A minibinder against Zymobacter 2-polyprenyl-6-methoxyphenol hydroxylase

Target sequence, possibly one domain of the enzyme: MTHALYITYRPSSHQRGATSHDMTVLADQINRVEGLVSKVWIQNEEDELRGGFYFFDTAEHAEAWKERLIQERTAEGATQLNYQLFNVVDDFTAKTWHQPAAWQQA

Starting binder, 82 residues: SLIKKLIREAEKSPFEDSVDIAAFLNEANERLLESGKFPEELVPRAMFRTRLIADEEDLSREEIVEKIKKGLIELEEEAKSQ

Computed backbone of the complex, before any changes:
Amino acid sequence: MTHALYITYRPSSHQRGATSHDMTVLADQINRVEGLVSKVWIQNEEDELRGGFYFFDTAEHAEAWKERLIQERTAEGATQLNYQLFNVVDDFTAKTWHQPAAWQQA
Amino acid sequence: SLIKKLIREAEKSPFEDSVDIAAFLNEANERLLESGKFPEELVPRAMFRTRLIADEEDLSREEIVEKIKKGLIELEEEAKSQ
Repeated sequence: MTHALYITYRPSSHQRGATSHDMTVLADQINRVEGLVSKVWIQNEEDELRGGFYFFDTAEHAEAWKERLIQERTAEGATQLNYQLFNVVDDFTAKTWHQPAAWQQA
Repeated sequence: SLIKKLIREAEKSPFEDSVDIAAFLNEANERLLESGKFPEELVPRAMFRTRLIADEEDLSREEIVEKIKKGLIELEEEAKSQ
């Protein structure tokens, strides 16, 4: 059963200093997170929120990442942390899962 | 100087996990900005890059400290070249 972590936060001042290159390095680091299947990167520029929907192979891996991320973002000065863990309804998700064309142009 | 002071603080820090690294660099960012001695856009950029480098897996504490020192020195050098 796939597990999802939703998390958003208002980033710290030094996170706002990241360049596009730095973000690609961060993405490579996130791809090495244990148990991660995928991350959908999300932001709301008007509300100054960043975050993601993370999908994991096990609940234990999702919980571990949630705890690490909350601790790191808090220590880093982020505020307005919102998070929730979910079970993914795999069968219905599989029927409706398609890769957006925009992702194929990379 | 503030850079030398931050370097000495890094040398004394335990850096047991990524949370320690994040906290140190967040504090460094705020102190460097508050000093008024560094370009405001360079400080966050340097601290974020330094966190990424210092937060790589399998680094020893000594390696983490060296990455942080390098990031601070590079910020100081880049600020002088402006």

The site on the hydroxylase was largely helical and drew on two stretches, Ser13 to Arg32 and Arg68 to Gly77. From the binder's second helix, Ser18, Val19, Ala22 and Asn26 lay along target Gln71, Glu72 and Glu76. From its third helix, Phe48 and Leu52 rested on the stretch from target His14 to Gln29, while binder Arg51 and Asp55 paired with target Glu76 and Arg68, respectively. All structures and outcomes described here were predicted by computation, and none was measured. Each step mutated the parent, meaning the best design up to that point.

1. The model suggested that A22N with L52I left affinity lower than before. In the parent, binder Ala22 lay against target Glu76, and binder Leu52 against target Asp22, Val25 and Leu26. The variant could not be placed reliably on the target, and neither mutation could be blamed alone. Both were discarded.

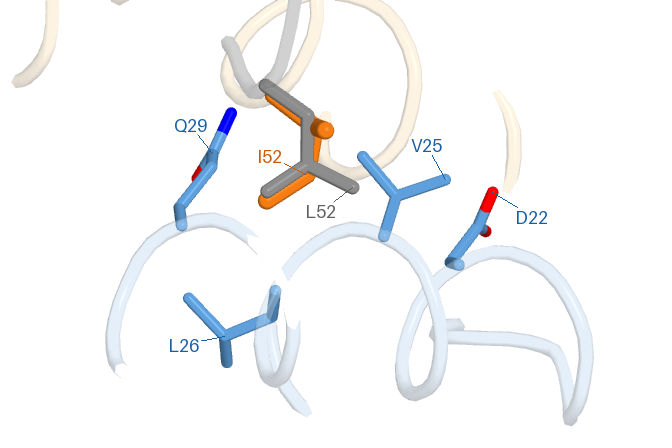
L52I beside target Asp22, Val25, Leu26 and Gln29, with the old side chain in gray, the new one in orange and target residues in blue. Each close-up shows one of several predicted models, with close polar atoms joined by dashes; the discussion ignores those that don't recur across predictions.

2. The P44N variant's predicted affinity stayed about level with the parent's. Pro44, in the binder's third helix, had only grazed target Ser13, His14 and Gly17, whereas asparagine settled against His14. Elsewhere, binder Arg51 gained a salt bridge to target Glu72, and binder Asn29 lost its hydrogen bond to target Ser13. Gains and losses may have cancelled, and the parent was retained.

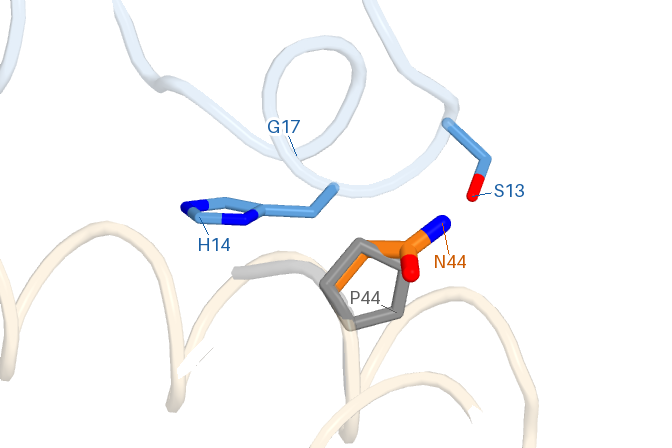
P44N with target Ser13, His14 and Gly17.

3. Computed binding after D55L was about the same. Binder Asp55 had formed a salt bridge with target Arg68 but sat near the like charge of target Glu72. Leucine made no lasting contact, so it plausibly removed an attraction and a repulsion together. The mutation was not kept.

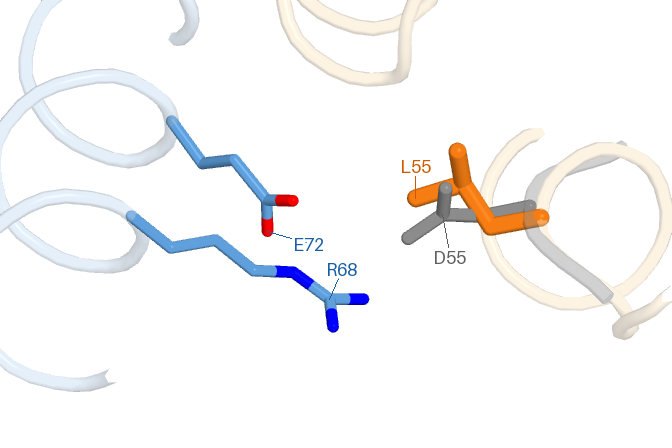
D55L with target Arg68 and Glu72.

4. Together, P44N, L52V and D55R were predicted to make the design bind better. Binder Asn44 again met target His14. The smaller binder Val52 gave up target Asp22 and Leu26 but kept Val25 and a backbone hydrogen bond to Gln29. Binder Arg55 hydrogen-bonded to target Gln29 and formed a salt bridge with Glu72, turning a likely repulsion into an attraction. This step did not separate the three contributions, and the triple mutant became the parent.

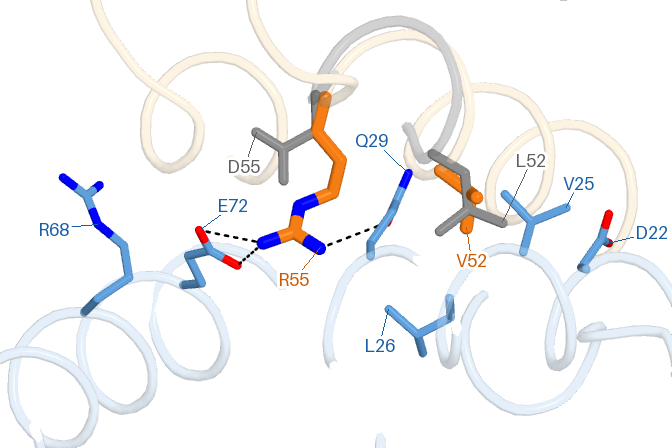
L52V and D55R with target Asp22, Val25, Leu26, Gln29, Arg68 and Glu72.

5. The model suggested that L33F with E57P left affinity about where it was. Position 33, in the binder's second helix, had no persistent target contact with either side chain. Binder Glu57, in a loop, had formed a salt bridge with target Arg32, which proline scarcely reached. That pairing therefore seemed dispensable, but neither mutation was adopted.

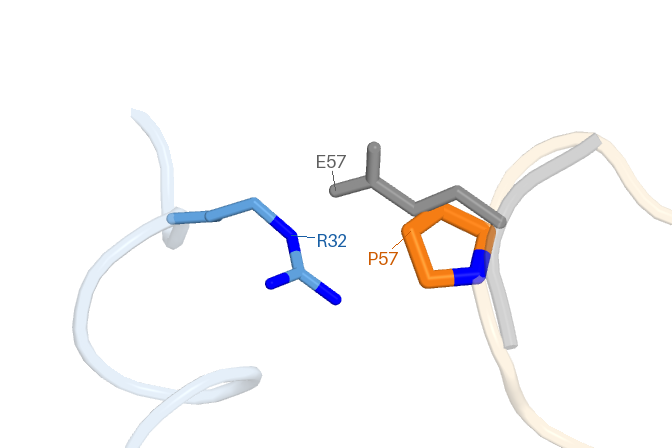
E57P with target Arg32.

6. The V19L variant's predicted affinity sank far below the parent's. Binder Val19 had rested against target Gln71, and with leucine no dependable binding geometry emerged. Since both side chains are hydrophobic, the likely difficulty was shape, with too little room for the longer one.

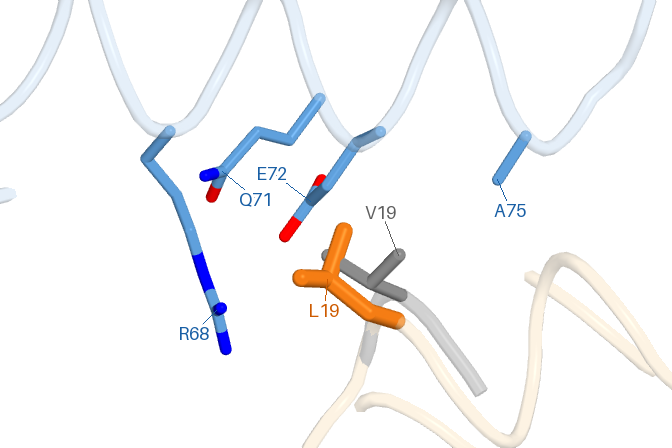
V19L with target Arg68, Gln71, Glu72 and Ala75.

7. Modelled binding after S18W was weaker. Binder Ser18 had hydrogen-bonded to target Arg68 and Glu72. The variant's placement was uncertain, but a bulky indole could probably not stand in for a small hydroxyl beside these charged residues. Serine stayed.

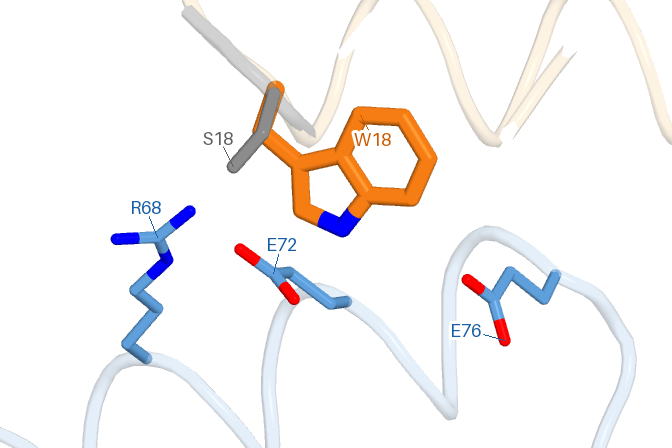
S18W with target Arg68, Glu72 and Glu76.

8. D17L was predicted to make the design bind worse. Binder Asp17, in the loop before the second helix, had formed a salt bridge with target Arg68. Leucine could not supply that charge, which may explain why no well-defined complex was found. The parent was unchanged.

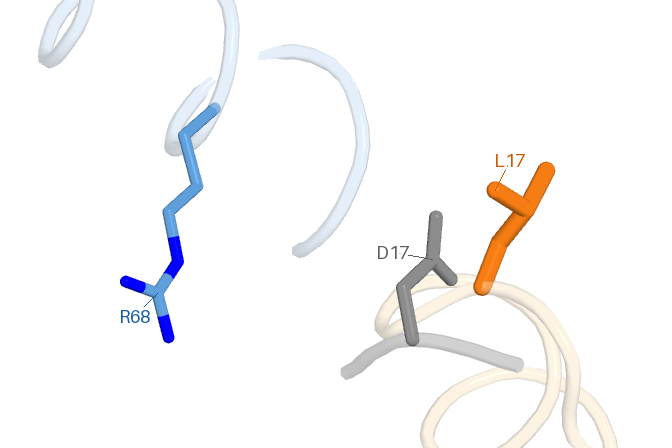
D17L with target Arg68.

9. According to the model, F48M with V52Y left affinity far lower than before. Binder Phe48 had spread across target Gln15, Ala18, Asp22 and Met23, while binder Val52 fitted against target Val25. Losing the ring at one position, crowding the other, or both could have left the variant without a reliable fit. The pair was dropped.

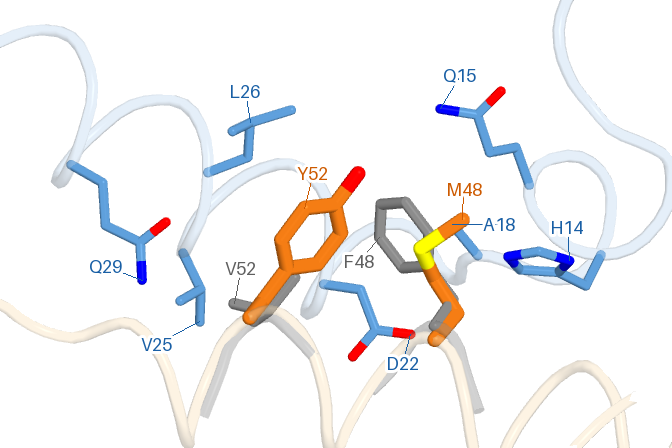
F48M and V52Y with target His14, Gln15, Ala18, Asp22, Val25, Leu26 and Gln29.

10. The R55D variant's expected affinity fell below the parent's. This reversion removed the binder arginine that had engaged target Gln29 and Glu72, and the complex became uncertain. It isolated Arg55 as a contributor in this parent, and arginine was kept. As leucine had earlier been no better than aspartate, the benefit probably came from arginine's own contacts, beyond simply removing a negative charge.

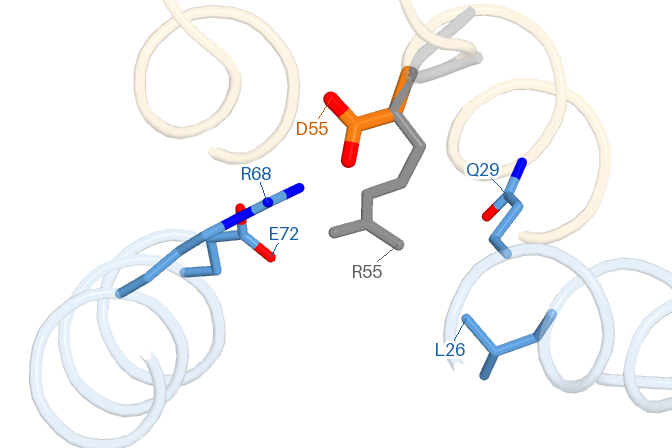
R55D with target Leu26, Gln29, Arg68 and Glu72.

11. Predicted binding after V19N with A23V was much weaker. Binder Val19 had leaned on target Gln71, and binder Ala23 had just brushed target Ala75. The variant had no trustworthy placement and was set aside. Added polarity at 19 or added bulk at 23 may have disturbed the close approach of the second helix.

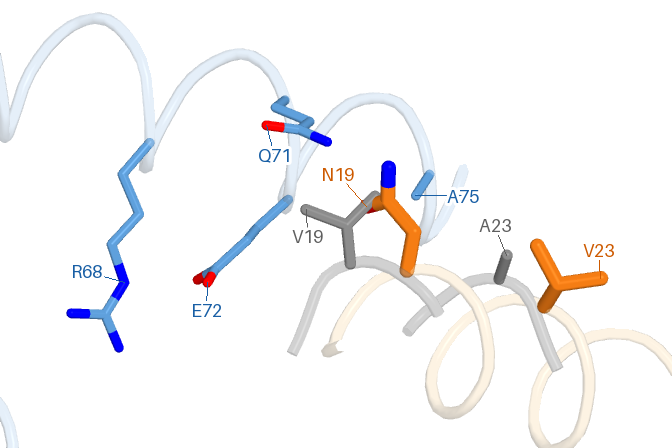
V19N and A23V with target Arg68, Gln71, Glu72 and Ala75.

12. F48D with R49Y was computed to make the design bind far worse. Binder Phe48 and Arg49 had both lain against target Asp22. The mutations replaced a broad ring with a carboxylate and removed a positive charge, either of which could be unfavorable beside that acid. No convincing complex was available to distinguish these explanations, and the parent stood.

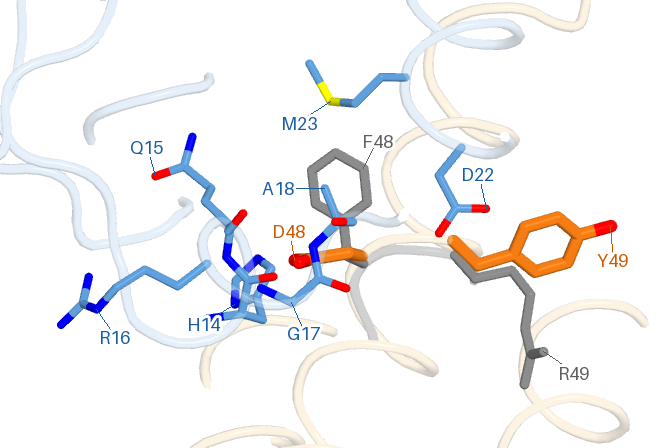
F48D and R49Y, overlaid on the parent's pose, with target residues including His14, Gln15, Ala18, Asp22 and Met23.

13. The model suggested that I53E with D58P left affinity higher than before. Neither binder position, 53 in the third helix or 58 in the following loop, held a steady target contact before or after. Binder Asn29 gained a hydrogen bond to target His14, and binder Glu57 switched its salt bridge from target Arg32 to Arg68. The effect was presumably indirect, perhaps through the shape of the loop. Both mutations were carried forward.

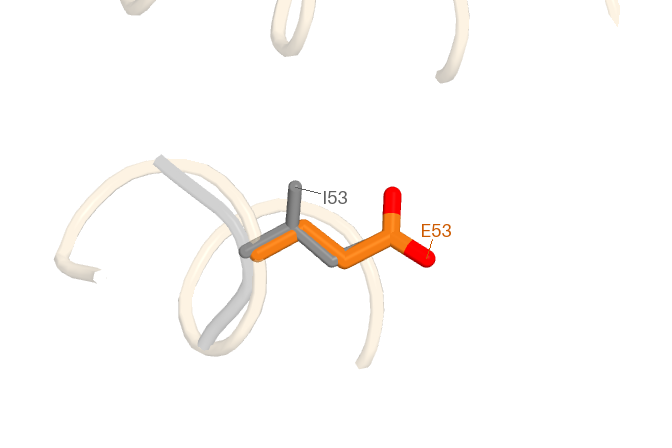
I53E, with no target residue near enough to be drawn.

14. The R51F variant's predicted affinity rose above the parent's. Binder Arg51 had made a hydrogen bond to target His14 and a salt bridge to Glu76. Phenylalanine gave up both but still lay against Glu76, while binder Val19 and Ala22 gained packing against target Glu72 and Ala75, respectively. A ring may have seated the helices better, outweighing the lost polar contacts. This variant became the parent.

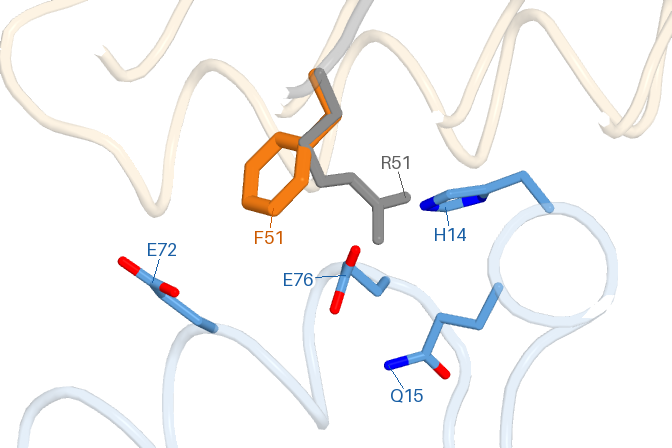
R51F with target His14, Gln15, Glu72 and Glu76.

15. Computed binding after S18D was weaker. Binder Ser18 had hydrogen-bonded to both target Arg68 and Glu72. Aspartate formed a salt bridge with the arginine but brought a like charge close to the glutamate. A small hydroxyl, able to donate and accept hydrogen bonds, apparently suited this pair better than either aspartate or tryptophan, and serine was retained.

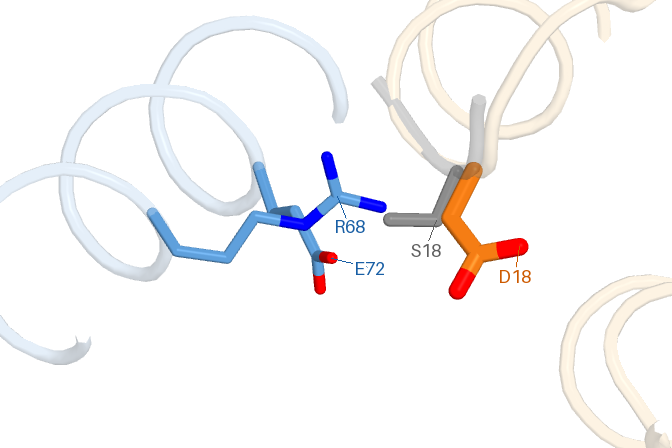
S18D with target Arg68 and Glu72.

16. A46K was predicted to make the design bind better. Neither alanine nor lysine at this third-helix position made a lasting target contact. Nearby, target His14 exchanged packing against binder Met47 for packing against binder Phe51. The contacts did not clearly explain the gain, but Lys46 was carried forward.

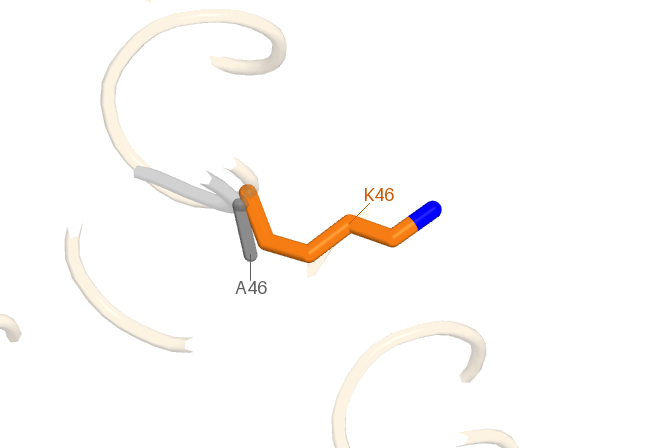
A46K, with no target residue near enough to be drawn.

17. The model indicated that M47K left affinity far lower than before. Binder Met47 had only skimmed target His14, so its contacts did not account for so large a loss or for the variant's uncertain placement. Methionine may instead have supported the binder's own fold. It was kept.

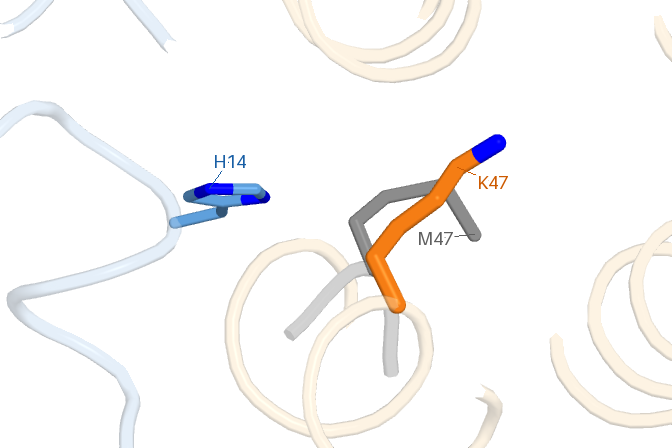
M47K, overlaid on the parent's pose, with target His14.

18. The F51Y variant's modelled affinity rose above the parent's. Binder Phe51 had lain against target His14, Glu72 and Glu76. Tyrosine kept the packing with His14 and Glu72 and added hydrogen bonds to target Glu72 and Arg73. Its hydroxyl probably matched these polar surroundings while preserving the fit of the ring. The mutation was accepted.

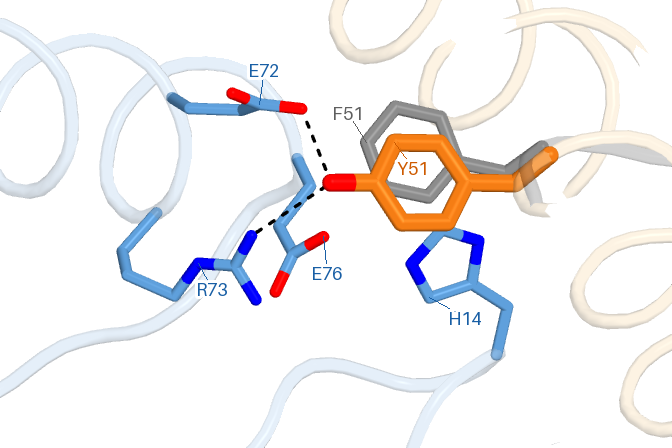
F51Y with target His14, Glu72, Arg73 and Glu76.

The best design came from step 18 and was predicted to bind far better than the start, with a confidently modelled interface. Relative to the starting binder, it carried P44N, A46K, R51Y, L52V, I53E, D55R and D58P.

Final binder: SLIKKLIREAEKSPFEDSVDIAAFLNEANERLLESGKFPEELVNRKMFRTYVEAREEPLSREEIVEKIKKGLIELEEEAKSQ

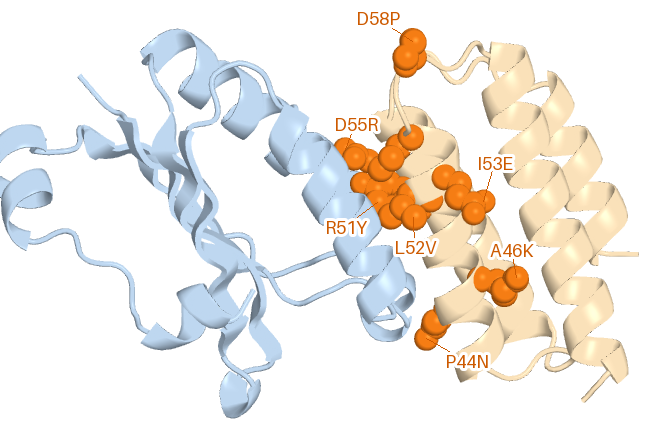
The whole final complex, with the target in pale blue, the binder in pale orange and side chains that differ from the start as orange spheres.

For this target, the predictions favored compact side chains along the binder's second helix. Binder Ser18 served both target Arg68 and Glu72, and binder Val19, Ala22 and Asn26 lay along target Gln71 to Glu76. Just before that helix, aspartate was preferred to leucine at binder position 17.

On the third helix, the favored arrangement combined aromatic packing with polar partners. Binder Phe48 covered the patch from target His14 to Met23, binder Tyr51 offered a ring and a hydroxyl near target Glu72 and Arg73, and binder Arg55 engaged target Gln29 and Glu72. Around them, binder Asn44, Arg49, Val52 and the loop residue Glu56 met target His14, Asp22, Val25 and Arg32, respectively, although none was shown to help on its own. Binder Lys46 and the Glu53 and Pro58 pair were favored without steady target contacts.

The predictions argued against a bulky or acidic residue at binder position 18, leucine at 19, lysine at 47 and a return to aspartate at 55. They also disfavored replacing binder Phe48 or enlarging binder Ala22, Ala23 or Val52, though those changes were seen only in paired mutations.